Mutants of a minibinder against YtxJ

The target was the bacillithiol system redox-active protein YtxJ from Bacteroidota.

Target sequence: MNWFKLETFSDYNNMVASSNEEGYFAVAVFKHSTRCPVSMMAKLKMSTTWDIDENKLPLYYLDLIKYREISNQIAVDFDVQHESPQLLVIKNNKCVYHASHGLISVSKVKEVLEIKD

Starting binder sequence: SIYERLERLRQIILKIIRRLIMDLRDMKEAGDPDAERHIRQAQSLYRRLAVAPHSMIRSHIMELEAILDQAAYKDPD

Computed backbone of the complex, before any changes:
């Protein structure tokens, strides 16, 4: 699993723009706390269960401690209450799926995006 | 290789357990009556995972998730 990193607002703007690419199902943003076992476990579970084509769904990693301003902007722009860890799936500048903690589900992402197995 | 990926996975899980133990010790110092039991559970899991065959990794992941749930651990961030 290869992660793009969200470290600047330029990265953020590029991620949002990518959500409009016709060749992508969507883009995904994973908000992660590097000091929390729950976040570390969620990242591990995503890495071992994610079977969506990464060329069709770019995955973005956000260190929400180091880049808190970007984390706050995500909550504002997509009207999704901040939680940690949290996955957001964004298509055409809108959040079409979000989940937090142990509720993050690859199968739910596929269902929302109508991705066939 | 598959062996190298599974070994990296073991190391990641061991790192998560070490962090959990640190947090549980803080909870014990704060007066959580169950923290000592959860510390012992996490330490036991660490020792077993450190020497376990790779076939046991999924079972160890499930056990770690159970400890996290039982400890009612919350991400403060």
């Amino acid at each position: 699993m290869n992660w793009f990193k969200l470290e600047t607002f330029s990265d953020y703007n590029n991620m949002v723009a990518s959500s409009n690419e016709e060749g992508y199902f969507a883009v995904a943003v994973f908000k992660h706390s590097t000091r929390c076992p729950v976040s570390m476990m969620a990242k591990l579970k995503m890495s071992t269960t994610w079977d969506i084509d990464e060329n069709k769904l770019p995955l973005y990693y956000l260190d929400l401690i180091k880049y808190r301003e970007i984390s706050n902007q995500i909550a504002v722009d997509f009207d999704v209450q901040h939680e940690s860890p949290q996955l957001l799936v964004i298509k055409n500048n809108k959040c079409v799926y979000h989940a937090s903690h142990g509720l993050i589900s690859v199968s739910k992402v596929k269902e929302v995006l109508e991705i066939k197995d | 290789s598959i062996y190298e990926r599974l070994e990296r996975l073991r190391q990641i899980i061991l790192k998560i357990i070490r962090r959990l133990i640190m947090d549980l010790r803080d909870m014990k110092e704060a007066g959580d009556p169950d923290a000592e039991r959860h510390i012992r559970q996490a330490q036991s899991l660490y020792r077993r995972l450190a020497v376990a065959p790779h076939s046991m990794i999924r079972s160890h992941i499930m056990e770690l998730e159970a400890i996290l749930d039982q400890a009612a651990y919350k991400d403060p961030d």

All structures and outcomes below were computed rather than measured, and remain unverified predictions.

Binding-wise, the K15V mutant was predicted to be about unchanged. Binder K15 had rested against target M40, which the shorter valine only grazed, and binder R19 lost its packing against target R35. Neither contact seemed essential. The starting design was retained.

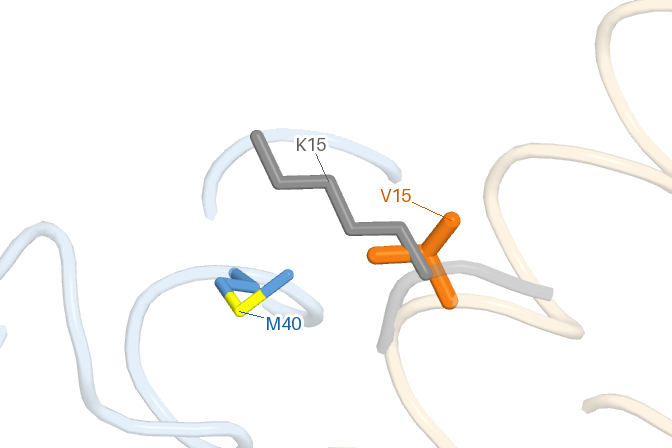
K15V beside target M40, with the old side chain gray, the new one orange and the target's residues blue. These views use one predicted model apiece and draw its polar contacts as dashes; only those that persist from model to model count as bonds in the text.

Taken together, D75I and D77E appeared to favor binding in the model. Binder D75 had hydrogen-bonded to target S39 and S84, whereas I75 made a nonpolar contact with target P37. Binder E77 kept a salt bridge to target R68, lost the one to R35, hydrogen-bonded to H82 and lay against target L64 and S84. Binder Y73 came off the target. Neither mutation could be credited alone, and both were carried forward.

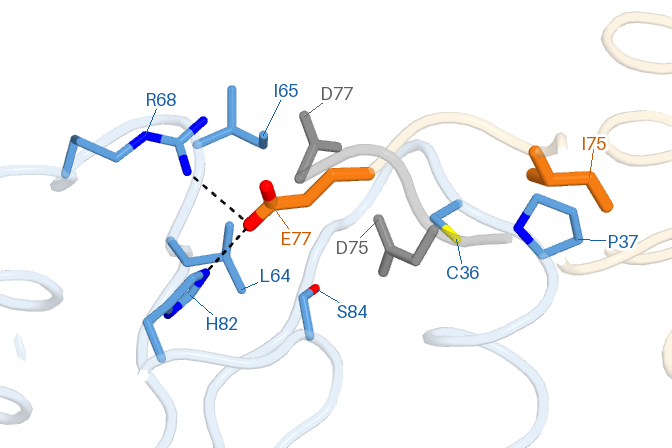
D75I and D77E with target C36, P37, L64, I65, R68, H82 and S84.

With K15A and L20P made, recognition of the target was predicted to deteriorate sharply. Binder K15 and L20 had touched target M40 and P37, respectively, but this mutant could not be placed reliably. Proline probably disrupted the binder's first helix, although its effect was not isolated.

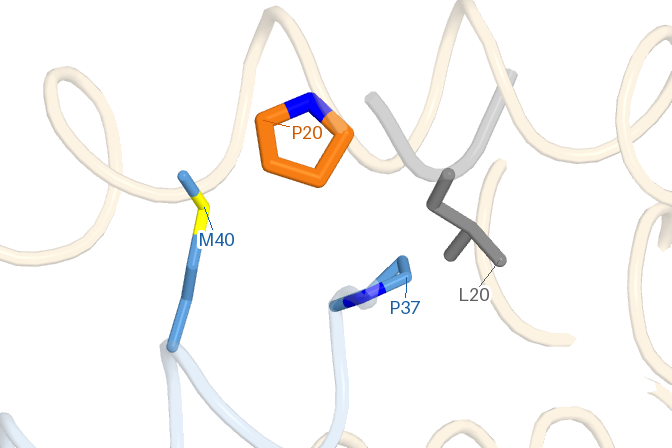
L20P near target P37 and M40.

For the binder carrying R19E and E77I, predicted association was disfavored relative to the best design so far. Binder E19 still reached target M40 and added R35 and P37. Binder I77, however, could make neither the salt bridge to target R68 nor the hydrogen bond to H82, and binder I75 left target P37. These losses in the binder's tail seemed the likelier cause.

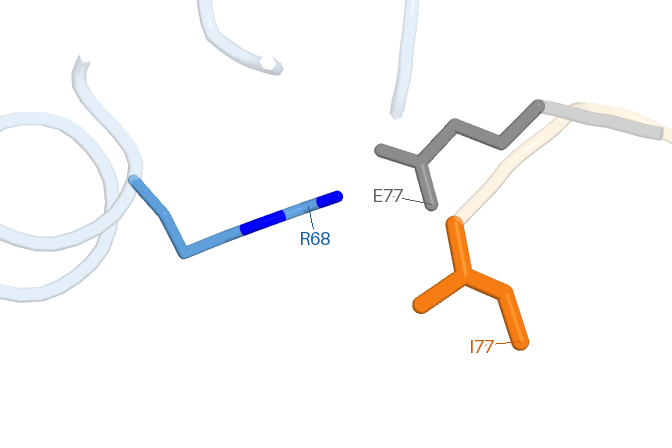
E77I near target R68, with the old binder laid onto the new pose.

In predicted binding, the E65F mutant was severely impaired. Binder E65, on the third helix, had lain against target M41 and formed a salt bridge with K45. No dependable complex emerged with phenylalanine, which plausibly left that lysine without a charged partner.

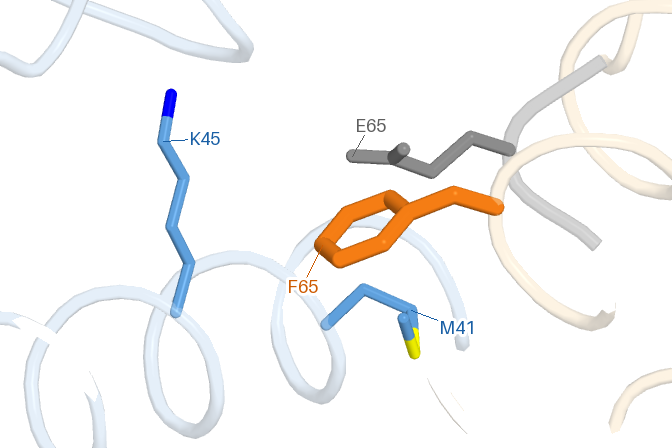
E65F beside target M41 and K45.

As a pair, I16L and L68Y appeared to strongly disfavor modelled binding. Binder I16 had covered target P37, M40 and L44, and binder L68 had covered target P37 and M41. The mutant's placement was uncertain. This nonpolar patch may have tolerated altered branching or a bulky ring poorly.

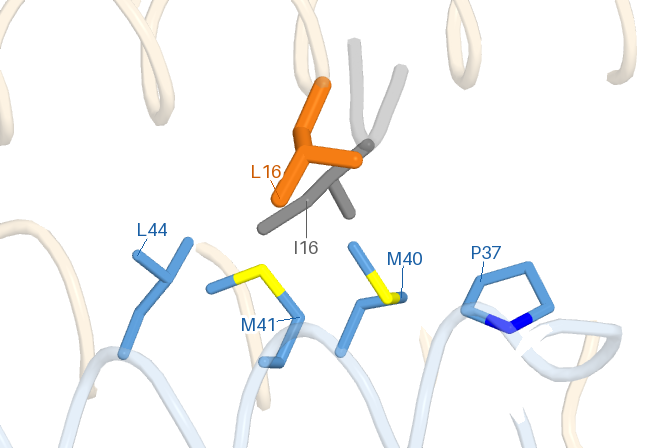
I16L among target P37, M40, M41 and L44.

Once I13L and L20R were introduced, recognition was expected to deteriorate. Binder L13 met target L44 more fully, binder R20 still touched target P37, and binder I16 gained target M41. Yet the tail lost its contact with target P37 and its polar bonds to R68 and H82. A charge beside the nonpolar patch may have shifted the binder, but the two mutations were not separated.

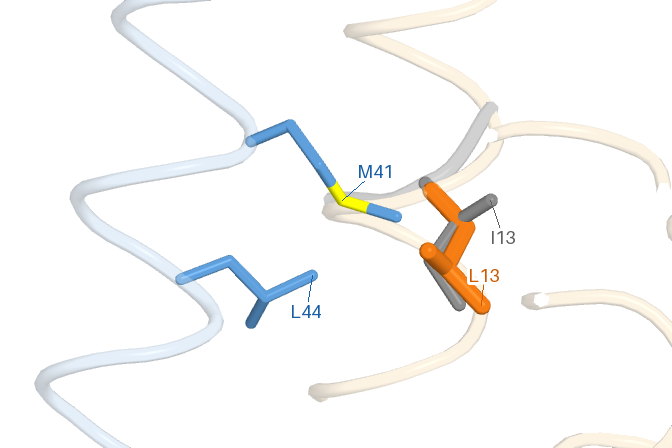
I13L near target M41 and L44.

For the P76I mutant, computed association was less favorable than for the best design so far. Binder P76 had only brushed target C36, and isoleucine found no lasting contact. Neighboring E77 lost its hold on target L64, R68 and H82, suggesting that the rigid proline had helped position the tail.

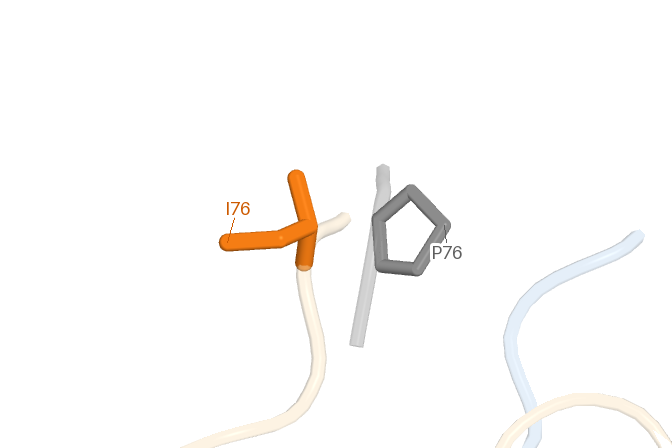
P76I, with no target residue close enough to be drawn.

Binding-wise, K15M left the prediction essentially unchanged. Methionine lay against target M40 as lysine had, and binder E77 picked up target I65. As with valine, removing this charge seemed to matter little. K15 was retained.

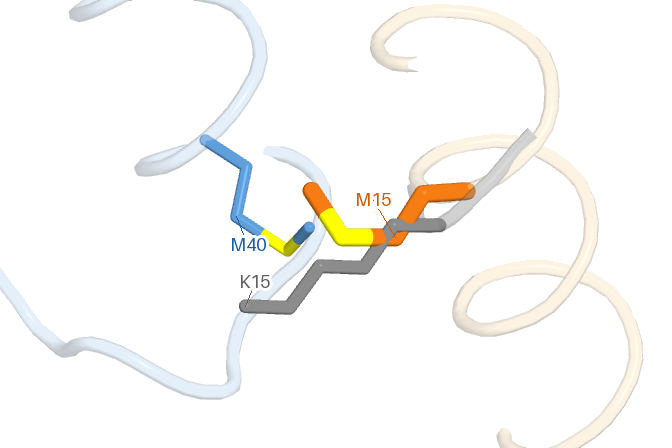
K15M beside target M40.

Taken together, L20D and E65D were predicted to disfavor binding heavily. No trustworthy arrangement was found. Aspartate at binder position 20 put a charge where leucine had met target P37, while at 65 it may have been too short to pair well with target K45. Either could have been responsible.

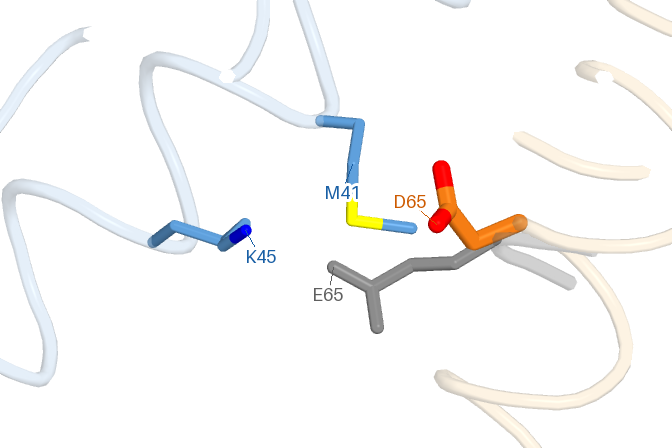
E65D with target M41 and K45, the mutant laid onto the earlier design's pose.

With R19P in place, predicted recognition deteriorated greatly. Binder R19 had leaned on target M40, whereas proline touched P37. Binder I16 gained target M41, but binder K15 and I75 lost target M40 and P37, respectively. Proline lacks the backbone hydrogen that a helix needs and probably distorted this one.

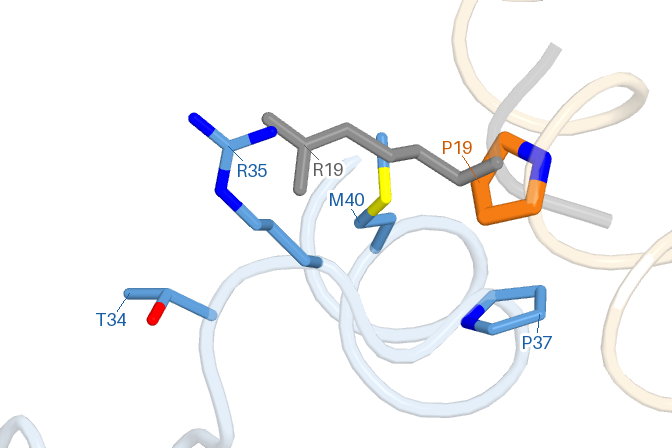
R19P near target T34, R35, P37 and M40.

For the binder carrying L9M and I16W, modelled association fell far below that of the best design so far. Binder L9 had contacted target L44, and binder I16 had sat among target P37, M40 and L44. The mutant had no reliable docking position. Tryptophan was plausibly too large for that space, though L9M could have contributed.

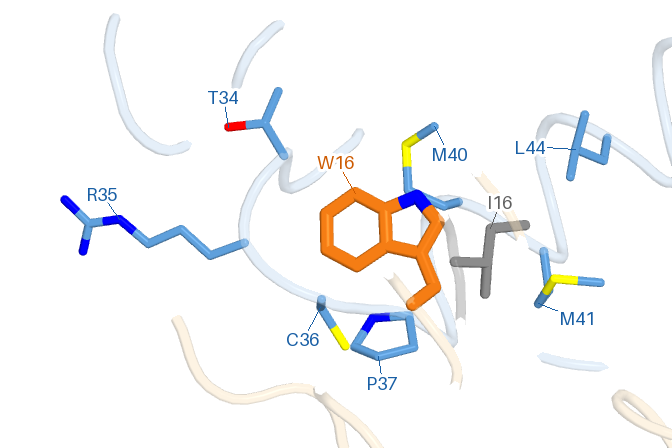
I16W with target residues including P37, M40, M41 and L44.

Predicted binding of the mutant with L9I and R19D was badly impaired. The original residues had touched target L44 and M40, and no credible complex showed what replaced those contacts. Both new residues generally favor helices less than the old ones, which offered one possible explanation.

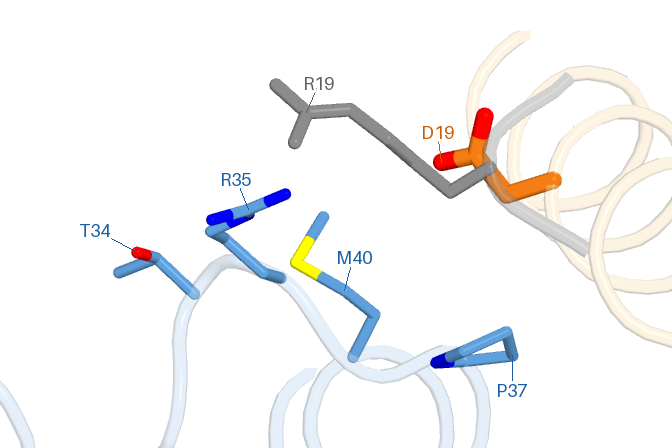
R19D near target T34, R35, P37 and M40.

Taken on its own, I61Q appeared to favor binding in the model. Binder I61 had scarcely reached target M41. Glutamine settled against it, and binder I16 gained contact with it too. The benefit probably came from longer reach, since no new hydrogen bond appeared. I61Q was carried forward.

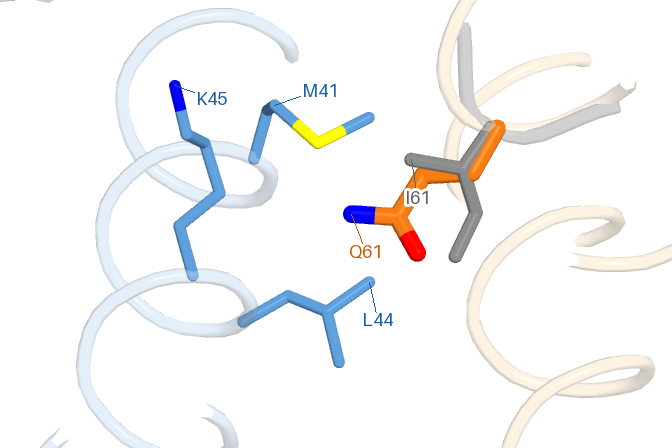
I61Q beside target M41, L44 and K45.

When E65W was made, recognition was predicted to deteriorate. Tryptophan touched target M41 and G102 but gave up the salt bridge with K45. Binder Q61 lost target M41, and binder R19 came close to the likewise positive target R35. Together with E65F, this suggested that aromatic bulk could not replace the charge pair.

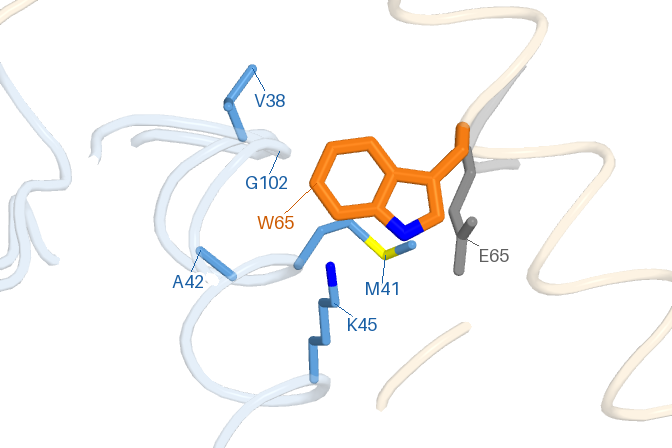
E65W among target V38, M41, A42, K45 and G102.

For the binder carrying Q61F, predicted association was on par with the best design so far. Phenylalanine kept target M41 and added L44 and K45, while binder E65 lost its packing against that lysine. The gains and loss may have cancelled, or reaching target M41 may have sufficed. Q61 stayed.

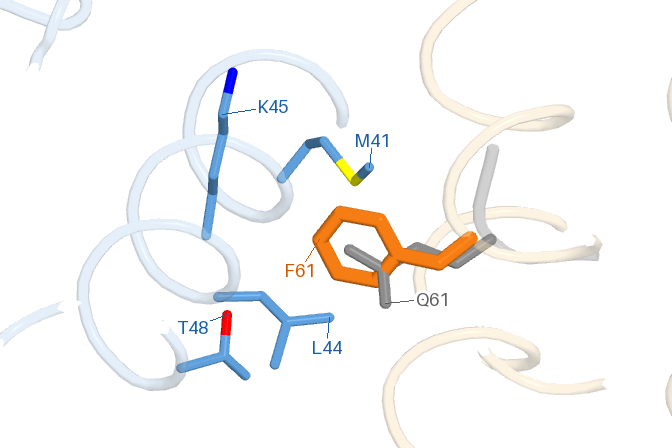
Q61F with target M41, L44, K45 and T48.

Binding-wise, the L64W mutant was predicted to be greatly impaired. Binder W64 touched target M41 as leucine had, but binder E65 lost its salt bridge and packing with target K45, and binder L68 came off target P37. The large ring seemed to push its neighbors away from their partners.

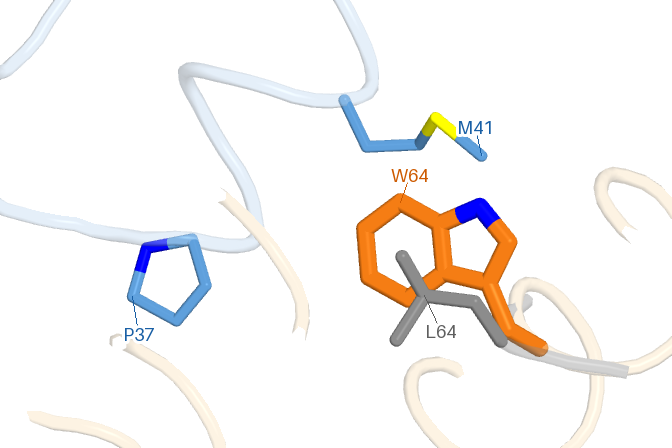
Binder L64W near target P37 and M41.

Taken together, A71V and E77D appeared to strongly favor computed binding. Neither alanine nor valine at binder position 71 held a target contact, but adjacent A72 now met target V38. Binder D77 kept its links to target L64, R68 and H82, gave up S84 and added a backbone hydrogen bond to R35. The shorter acid may have drawn the tail closer, or valine may have repositioned it. Both mutations were kept.

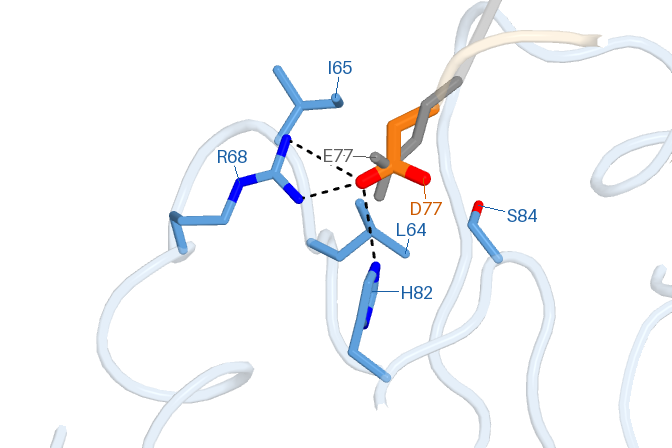
E77D with target L64, I65, R68, H82 and S84.

The best design overall carried I61Q, A71V and D75I, with position 77 back at its original aspartate. Its predicted binding was far better than that of the start.

Final binder sequence: SIYERLERLRQIILKIIRRLIMDLRDMKEAGDPDAERHIRQAQSLYRRLAVAPHSMIRSHQMELEAILDQVAYKIPD

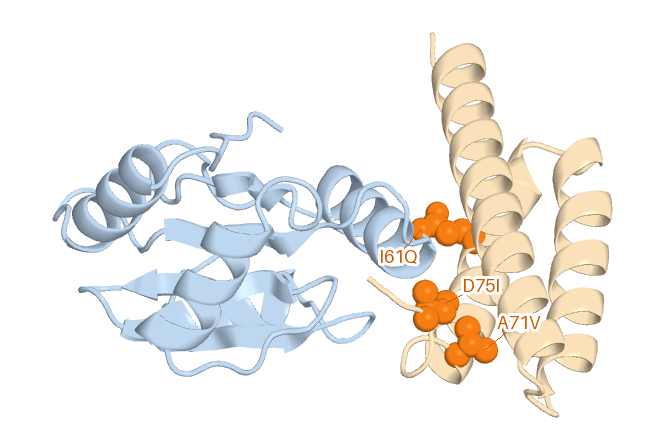
The whole final complex, with the target pale blue, the binder pale orange and the side chains that differ from the start as orange spheres.

The predictions favored a binder that covered the target's nonpolar P37, M40, M41 and L44 with medium-sized aliphatic side chains, here binder L9, I12, I16, L20, L64 and L68. Binder position 61 did best with a side chain that reached target M41, either glutamine or phenylalanine, while position 15 accepted lysine, valine or methionine. Around this patch, the predictions favored binder E65 opposite target K45, and binder R19, which ended up hydrogen-bonded to the backbone of target T34. In the tail, the favored combination was V71, I75 against target P37 and V38, proline at 76, and an acid at 77, aspartate in the best design, facing target R68 and H82.

The predictions argued against proline within the first helix, tryptophan at binder position 64, aromatic residues at 65 and changes that detached the terminal acid. Bulky rings at binder positions 16 or 68, charges at 20 and acids at 19 also fared poorly, although that evidence came only from paired mutations.